Mutating a nanobody against a PIN domain protein

The surface this nanobody covers is a mostly helical patch, with some strand and loop, where hydrophobic and charged side chains lie close together. It belongs to our target, a PIN domain-containing protein from Chloroflexota. Every structure and every change in binding here is computed, and none is measured.

The target sequence is MACSRFGTKSLRDVNCLAIQPIFSAKLARLGLGNLANQVVVDTSLVVKWLIEESDSDKANQLARLWVRNNVEPVAPYLLPIEVANVLYQRVRRSQLSSEFAGLRMDDFFDYGLQFIQPVGLHRRAIELATQSQQGAAYDAHCLALAELLGCEYWTADERFYNAVSPAYPQVRLLSTFTG

The starting nanobody is QVQLVESGGGLVQAGGSLRLSCAVSGRTVSNIIVGWFRQAPGKEREFVATIFWNSGRTLYADSVKGRFTISRDTAKNMVFLQMNSLKIEDTALYYCAVGRRAFPFLLGEEIAYSYWGQGTQVTVSS

This is the structural model for those sequences.
């Protein structure tokens, strides 16, 4: 399939790499539209829904907007492991009990996020991390996924956002969300 | 395409019990929520209870907590609302609803639910 940069809603789409659509011709024949509206989320954003923090109200408002507009949140395969690790670090710091952390992990899986790993994701993530001089490639996987899907990536990680957003406008920062 | 059929409504005396059923058909579902809402005459529709289809976890409105129990039978594609210790203010048209995304802060809001039944009337008399 051609990259969405030719027929999408955003000038940032010119950076999209061509990928096979996840949806088959069967879905198009059923009249469900071209592709589902999607958004990439990362651990920094997901934690705002799981644990009350000062910007959790913004994160909830953003999720409400996605539900209202049938936007599908998606993430790389590593996300559940990263979420579990963040919860465990809170347990180690006596900020959560182990039981509460387990319950929050159950909540996470009930959100119904789709975990997606398109061909070329990891190679592209390495390239993006290199181009952005990142100390690790974890966050670059979310950027790579958004690039491959032709959609936005919303993060609460201001440091990563500042490093990549000049070159990759599909990256959006939670603190800038106004509704 | 999802179809929802409620049943089990009727007339019951205050303090009594009633069990509502919702048959969910026409869909290949994983990871959904199924909720009950109710609308009394002249009032806005309000949340009653919801259940996560896969995990069986539940959430209740404060006004019914301890009196109502939501459950499901995955083999029969059924959801139930057991209503005990019924009060006159429980009188309403009860709707079954299905949604896909289960953010806890939205489960009590209609926007979380995409498909709705026609409703079943519950009338509680003194």
């Amino acid at each position: 399939m051609a990259c969405s940069r030719f027929g999408t809603k955003s000038l940032r789409d010119v950076n999209c790499l061509a990928i096979q659509p996840i949806f088959s011709a069967k879905l198009a024949r059923l009249g469900l539209g071209n592709l589902a509206n999607q958004v990439v989320v990362d651990t920094s954003l997901v934690v705002k829904w799981l644990i009350e923090e000062s910007d959790s109200d913004k994160a909830n408002q953003l999720a409400r907007l996605w539900v209202r507009n049938n936007v599908e949140p998606v993430a790389p395969y590593l996300l559940p492991i990263e979420v579990a690790n963040v919860l465990y670090q809170r347990v180690r710091r006596s900020q959560l009990s182990s039981e509460f952390a387990g319950l929050r992990m159950d909540d996470f899986f009930d959100y119904g996020l789709q975990f997606i790993q398109p061909v070329g994701l990891h190679r592209r993530a390495i390239e993006l991390a290199t181009q952005s001089q990142q100390g690790a490639a974890y966050d670059a996987h979310c950027l790579a996924l958004a690039e491959l899907l032709g959609c936005e990536y919303w993060t609460a990680d201001e440091r990563f956002y500042n490093a990549v957003s000049p070159a990759y406008p599909q990256v959006r920062l939670l603190s800038t969300f106004t509704g | 395409q999802v179809q929802l059929v409620e049943s089990g409504g009727g007339l019951v005396q205050a303090g009594g019990s009633l069990r509502l059923s919702c048959a969910v058909s026409g869909r290949t579902v994983s990871n959904i929520i199924v909720g009950w809402f109710r609308q009394a005459p002249g009032k806005e529709r309000e949340f009653v209870a919801t259940i996560f289809w896969n995990s069986g976890r539940t959430l209740y409105a404060d006004s019914v907590k301890g009196r109502f129990t939501i459950s499901r039978d995955t083999a029969k594609n059924m959801v139930f609302l057991q209503m005990n210790s019924l009060k006159i203010e429980d009188t309403a048209l009860y709707y079954c609803a299905v949604g896909r995304r289960a953010f806890p802060f939205l489960l009590g809001e209609e926007i979380a639910y995409s498909y709705w039944g026609q409703g079943t009337q519950v009338t509680v008399s003194s």

Numbering runs sequentially along each chain, with no antibody scheme. Mutations are always in the binder, and each variant is compared with the parent sequence, meaning the best design so far.

Would a variant with N31Y, R57L and F105Q outcompete the starting design for the target? No, it is predicted to lose badly, with no reliable binding pose. In CDR2, R57 forms salt bridges with target D107 and D110, which leucine cannot do. In CDR3, F105 lies against target N60 and A63, while N31 in CDR1 only grazes the target. Losing either the charge or the ring could be responsible.

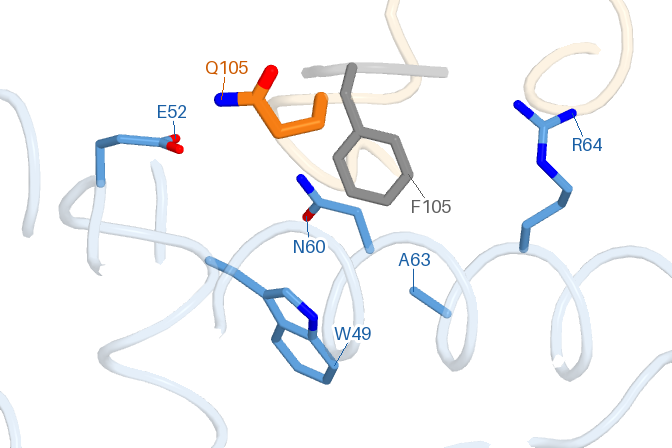
F105Q near target W49, N60, A63 and R64, with the old side chain gray, the new one orange and target residues blue. In every panel, a dashed line is a polar contact in that particular model; the text follows the consensus of the predictions, so the two can differ.

Do F52E and R100P undermine what the parent sequence does well? Yes, severely in the prediction, which finds no convincing pose. F52 in CDR2 rests on target D110, so glutamate would bring like charges together. Proline at 100 gives up a salt bridge to target E72 and constrains the CDR3 backbone.

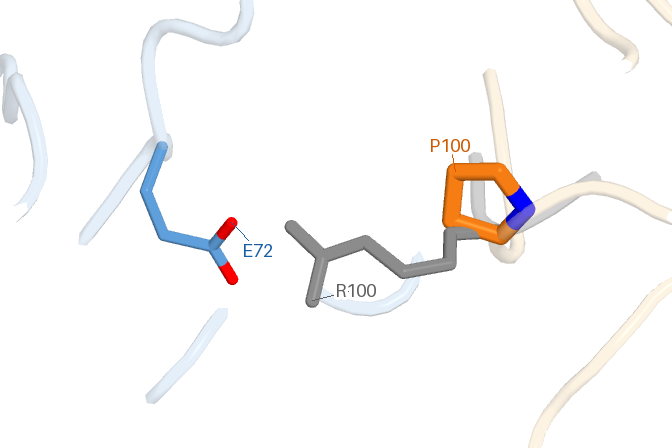
R100P beside target E72, with the variant laid onto the earlier design's pose.

How should A102V, F103S and I111L together rank against the parent sequence? Far below it, by computation, and again without a trustworthy pose. A102 and I111 only brush the target, but F103 sits among target W49, A63, V67 and Y111. A small, polar serine would leave that hydrophobic pocket unfilled, making it the likeliest cause.

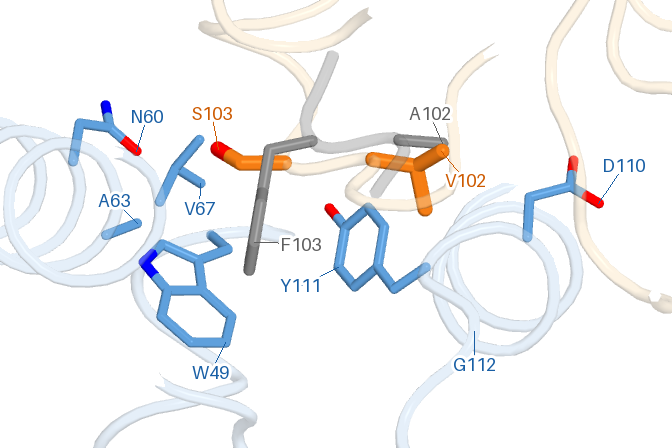
F103S and A102V near target W49, A63, V67, D110 and Y111.

Suppose we might order the variant with F52L, S55N, R101Q and A102L: does it bind better or worse? Better, the prediction says. L52 keeps the contact with target D110, and N55 hydrogen bonds to that residue, which serine hardly reached. Position 101 gives up target V67, V71, P73 and a salt bridge to E72; its glutamine instead rests on D110 and hydrogen bonds to its backbone. The larger L102 now covers target P73, as does F103. The gain may come from this rearrangement as a whole, and all four mutations enter the parent sequence.

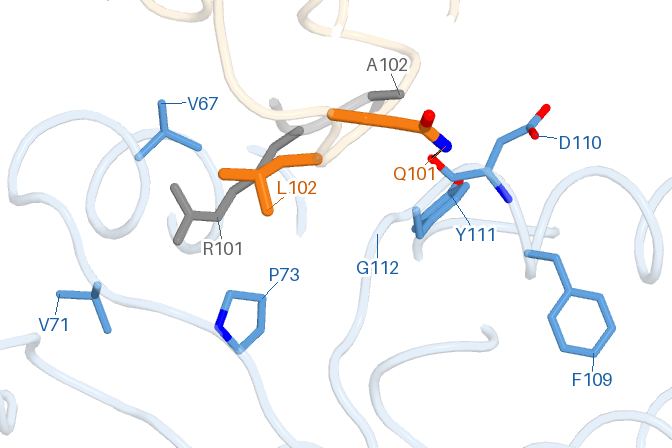
R101Q and A102L near target V67, V71, P73, D110 and Y111.

Does a variant with L52I, Q101D, L102P and L106V outperform that parent sequence? No, it is expected to underperform greatly, and no dependable pose emerges. Aspartate at 101 would put a negative charge beside target D110. Proline replaces the leucine on target P73, and valine shortens the side chain lying across target R64 and V67. Even L52I changes the shape presented to D110.

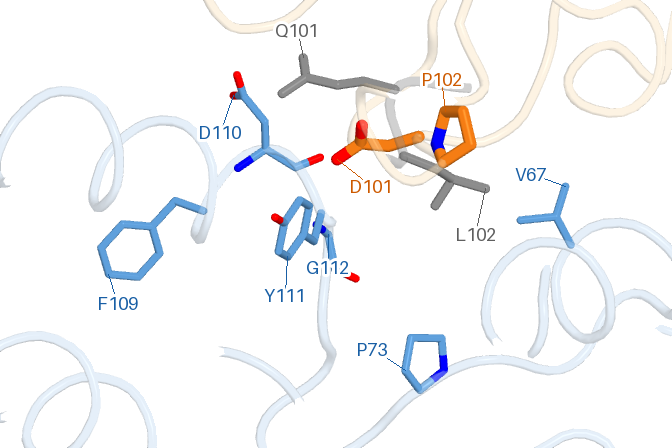
Q101D and L102P near target P73, D110, Y111 and G112.

What is the expected effect of L52N, L102I, F103L and L106N on binding? They are expected to diminish it sharply, leaving the pose unresolved. Asparagine makes the leucine contacts at 52 and 106 polar, and isoleucine reshapes the one on target P73. Leucine at 103 is still hydrophobic, but may be too small for a pocket that here includes target W66 and P73.

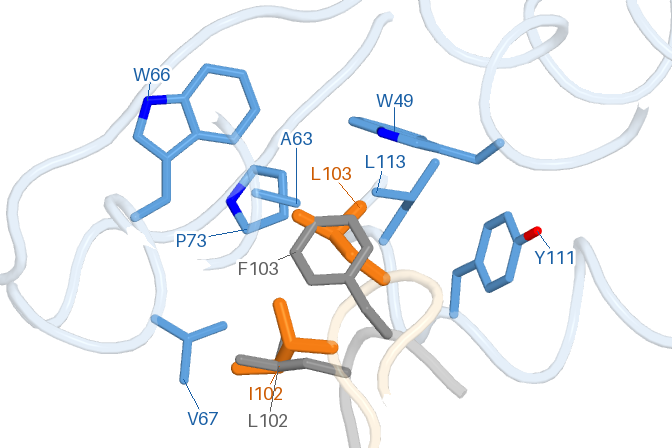
F103L and L102I near target W49, A63, W66, V67, P73 and Y111.

Would Q101R with F103I outcompete the parent sequence? No, it is predicted to lose by a wide margin. R101 trades a hydrogen bond to the backbone of target D110 for a salt bridge to its side chain. I103 still touches target W49 and A63, but loses W66, V67, P73 and Y111. The new charge pair apparently cannot pay for a partly empty pocket.

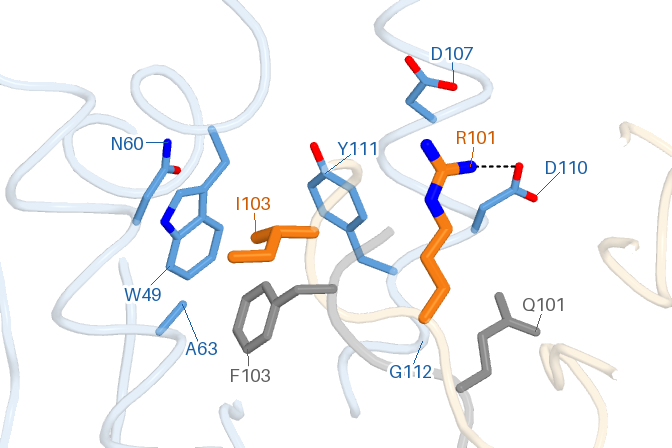
F103I and Q101R near target W49, A63, D107, D110 and Y111.

Do T28N, P104W and I111L undermine the parent sequence? No, the modelled variant keeps pace, and the parent sequence stays. Position 28 in CDR1 has no lasting contact either way. W104 keeps proline's contact with target Y111 but not D110, and L111 lies on target R64 and V67 where isoleucine lay on V67 and R68. F103 exchanges packing on target Y111 for a backbone hydrogen bond. These trades may simply cancel.

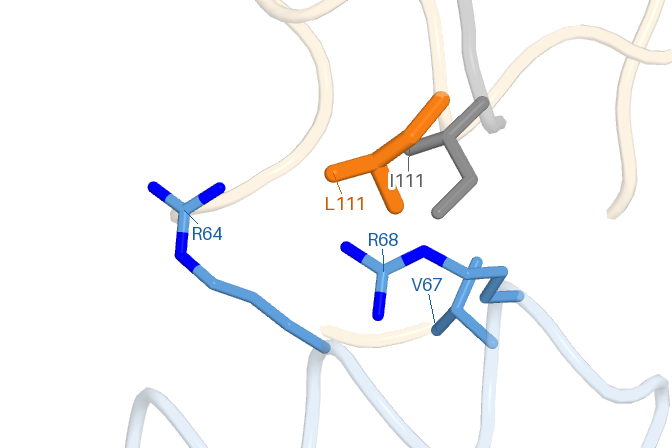
I111L beside target R64, V67 and R68.

Where should T28D with I111L rank? Above the parent sequence, in the prediction. L111 now spans target R64, V67 and R68, plausibly using the hydrocarbon stems of the arginines. The backbones of Q101 and L102 also gain hydrogen bonds to target G112. D28 makes no steady contact, so the contacts do not explain any part it plays. Since I111L also appears in the preceding variant, we cannot credit it alone. Both mutations are carried forward.

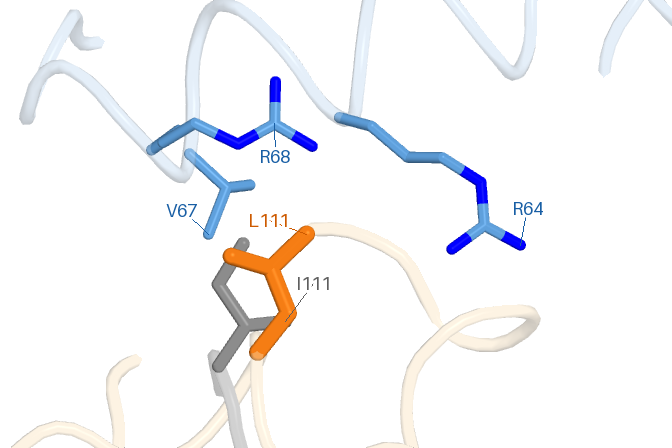
I111L with target R64, V67 and R68.

If we order Q101R, P104W and L111I together, should we expect better or worse binding? Worse; predicted binding drops, and the pose shifts. R101 forms a salt bridge with target D110, and W104 a hydrogen bond with target Y111. However, the backbone bonds to target G112 disappear, and I111 keeps only target R64, losing V67 and R68. The new polar contacts seem to come at the expense of the loop's fit.

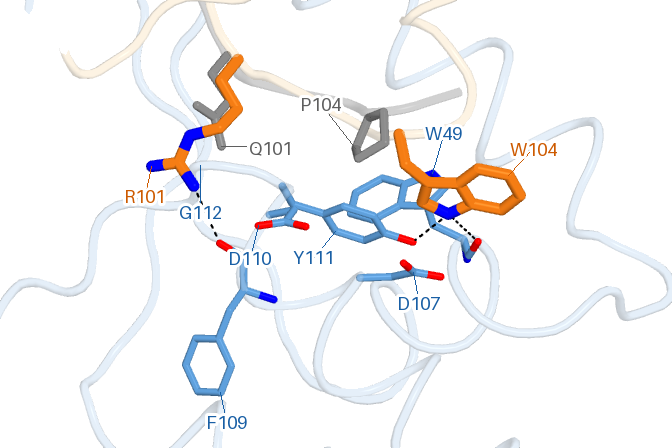
Q101R and P104W near target W49, F109, D110, Y111 and G112.

Does the variant with L52E, R100Q and F103L outperform the parent sequence? No, its computed binding is far poorer, with no credible pose. Glutamate again faces target D110, and leucine again replaces the ring in the pocket. R100 is only marginally in contact with target E72 in this parent sequence, so the other two mutations are the stronger suspects.

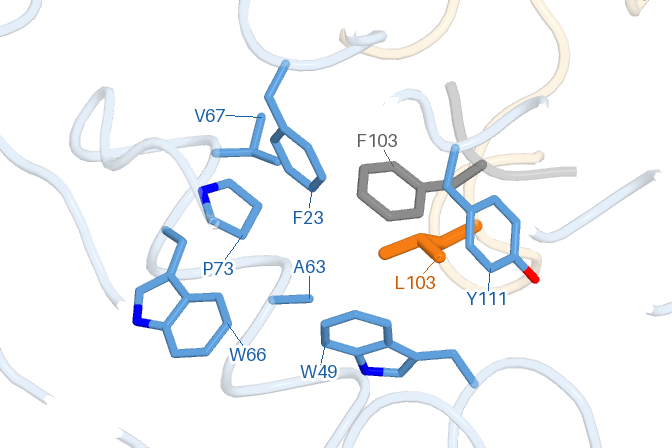
F103L near target W49, A63, W66, V67, P73 and Y111.

What should P104T, L106Y and E109Y do to binding? They are expected to weaken it greatly, and the nanobody adopts a different pose. T104 loses proline's contacts with target D110 and Y111, and Y109 loses the salt bridge to target R64. Y106 leaves target R64 and V67 for W49, N60 and Y111, hydrogen bonding to N60. New contacts in another pose need not replace the value of the old ones.

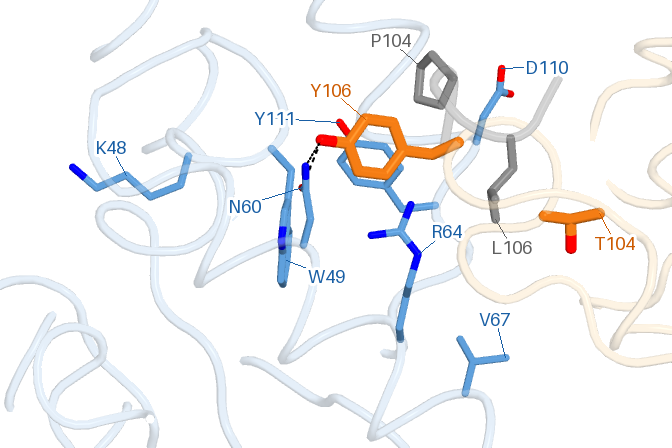
L106Y and P104T near target W49, N60, R64, V67, D110 and Y111.

Would F103Y with L106D outcompete the parent sequence? No, it is predicted to fall far behind, and its pose is uncertain. Tyrosine brings a hydroxyl into a largely hydrophobic pocket. Aspartate at 106 might seem a partner for target R64, but it removes the leucine that also covers target V67. Either mutation could leave a polar group poorly solvated.

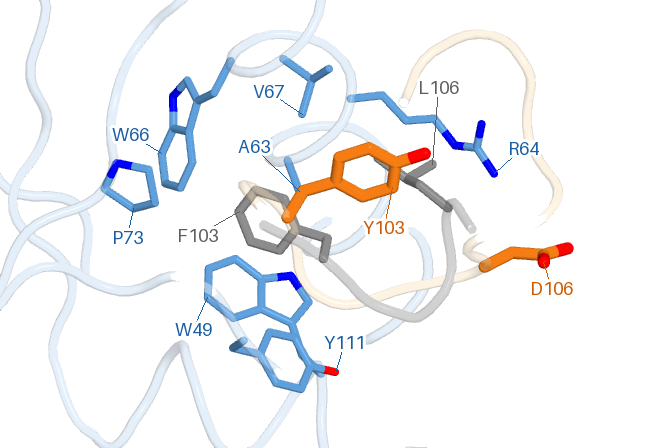
F103Y and L106D near target W49, A63, R64, V67 and Y111, with the variant laid onto the earlier design's pose.

Do I32N, Q101R, L102N and P104W undermine the parent sequence? Yes, according to the prediction. R101 and N102 only skim the target, losing the backbone bonds to target D110 and G112. W104 reaches target W49 and L50 as well as Y111, but F103 leaves target P73 and F105 leaves target A63. Position 32 has no steady contact before or after. The loop appears less well seated.

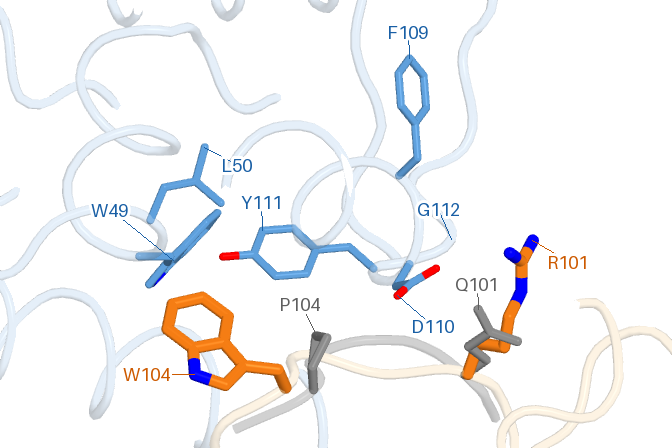
P104W and Q101R near target W49, L50, D110, Y111 and G112.

How should L52F, L102S and L111V rank together? Below the parent sequence in modelled binding. F52 rests on target D110 just as leucine does. S102, though, loses its hold on target G112, V111 keeps only target R68, and F103 slips off target P73. The two smaller side chains probably give up useful packing.

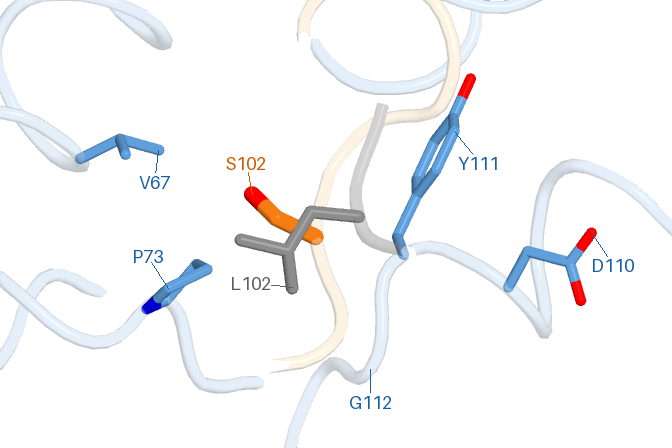
L102S near target V67, P73, D110, Y111 and G112.

Suppose the order is for I32D, I33A and P104W: is binding better or worse? It is predicted to be better. W104 offers a broad ring to target D110 and Y111, the residues proline touches. L102 gains target V67, F105 gains target W49, and F103 forms a backbone hydrogen bond with target Y111, although the bonds from 101 and 102 to target G112 go. Neither CDR1 position has a steady contact, so any effect there is presumably indirect. Given its mixed showing earlier, tryptophan's value may depend on its neighbors. All three mutations join the parent sequence.

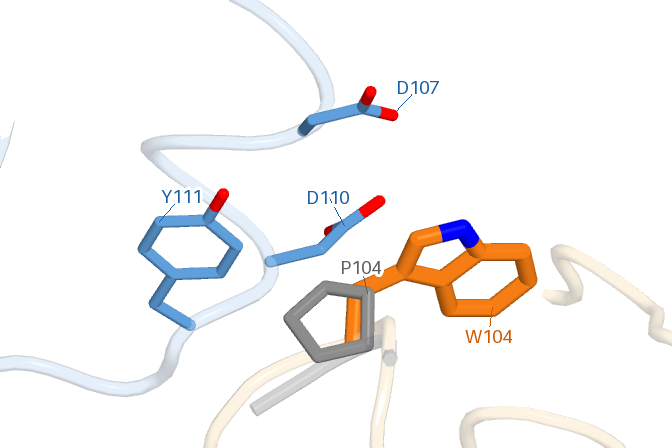
P104W beside target D107, D110 and Y111.

Does a variant with R100N, F103Y, L106Y and E109D outperform this parent sequence? No, it is predicted to do far worse, and no pose is convincing. N100 cannot keep arginine's salt bridge to target E72, and the shorter D109 may not reach target R64. The tyrosines add bulk and hydroxyls where F103 fills the pocket and L106 covers target A63, R64 and V67.

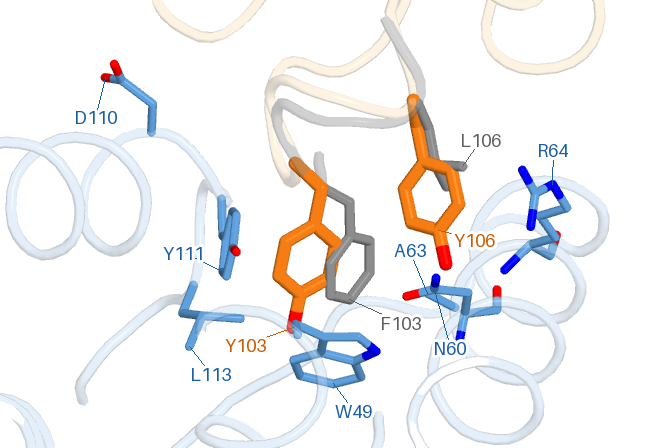
F103Y and L106Y near target W49, A63, R64 and Y111, with the variant laid onto the earlier design's pose.

What effect should we expect from A33I, N55S and Q101R? A large drop in predicted binding. S55 still hydrogen bonds to target D110, and I33 has no steady contact. R101 adds backbone bonds to target Y111 and G112, and W104 gains hydrogen bonds too. Yet F103 loses target W66 and P73, along with its backbone bond to Y111. Arginine may be pulling the loop away from its best seat in the pocket, though the mutations are not tested separately.

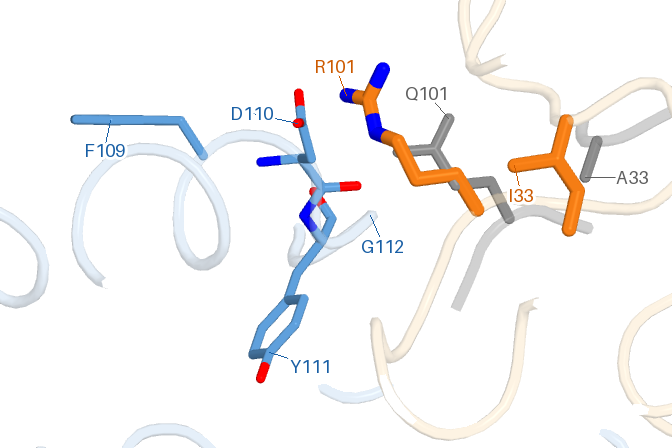
Q101R and A33I, with target F109, D110, Y111 and G112.

The best design therefore carries T28D, I32D, I33A, F52L, S55N, R101Q, A102L, P104W and I111L. Its predicted binding is far better than the starting design's, and its interface is modelled with confidence.

Its sequence is QVQLVESGGGLVQAGGSLRLSCAVSGRDVSNDAVGWFRQAPGKEREFVATILWNNGRTLYADSVKGRFTISRDTAKNMVFLQMNSLKIEDTALYYCAVGRQLFWFLLGEELAYSYWGQGTQVTVSS

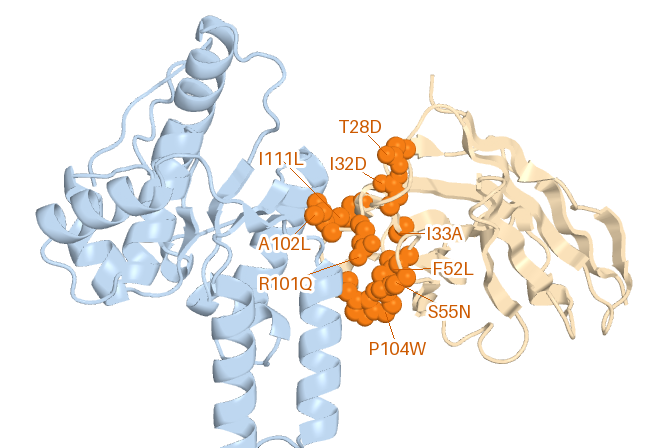
The final complex, with the target pale blue, the binder pale orange and side chains that differ from the start shown as orange spheres.

What, then, does this target want? The predictions favor a hydrophobic CDR3 centered on F103, in the pocket formed by target W49, A63, W66, V67, P73 and Y111. Around it they favor aromatic rings at 104 and 105, and leucines at 102, 106 and 111 that share target V67. At the edges they favor matched charges: R57 with target D107 and D110, R100 with target E72, and E109 with target R64. Target D110 is further met by L52, N55 and a neutral Q101 that bonds to its backbone.

The predictions argue against replacing F103 or L106, shrinking the leucines at 102 and 111, placing acids beside target D110, and restoring arginine at 101 despite the salt bridge it can make. Because mutations always come in groups, these preferences are inferences, and the CDR1 mutations remain unexplained by direct contacts. Overall, the predictions favor keeping the pocket filled over adding polar contacts around it.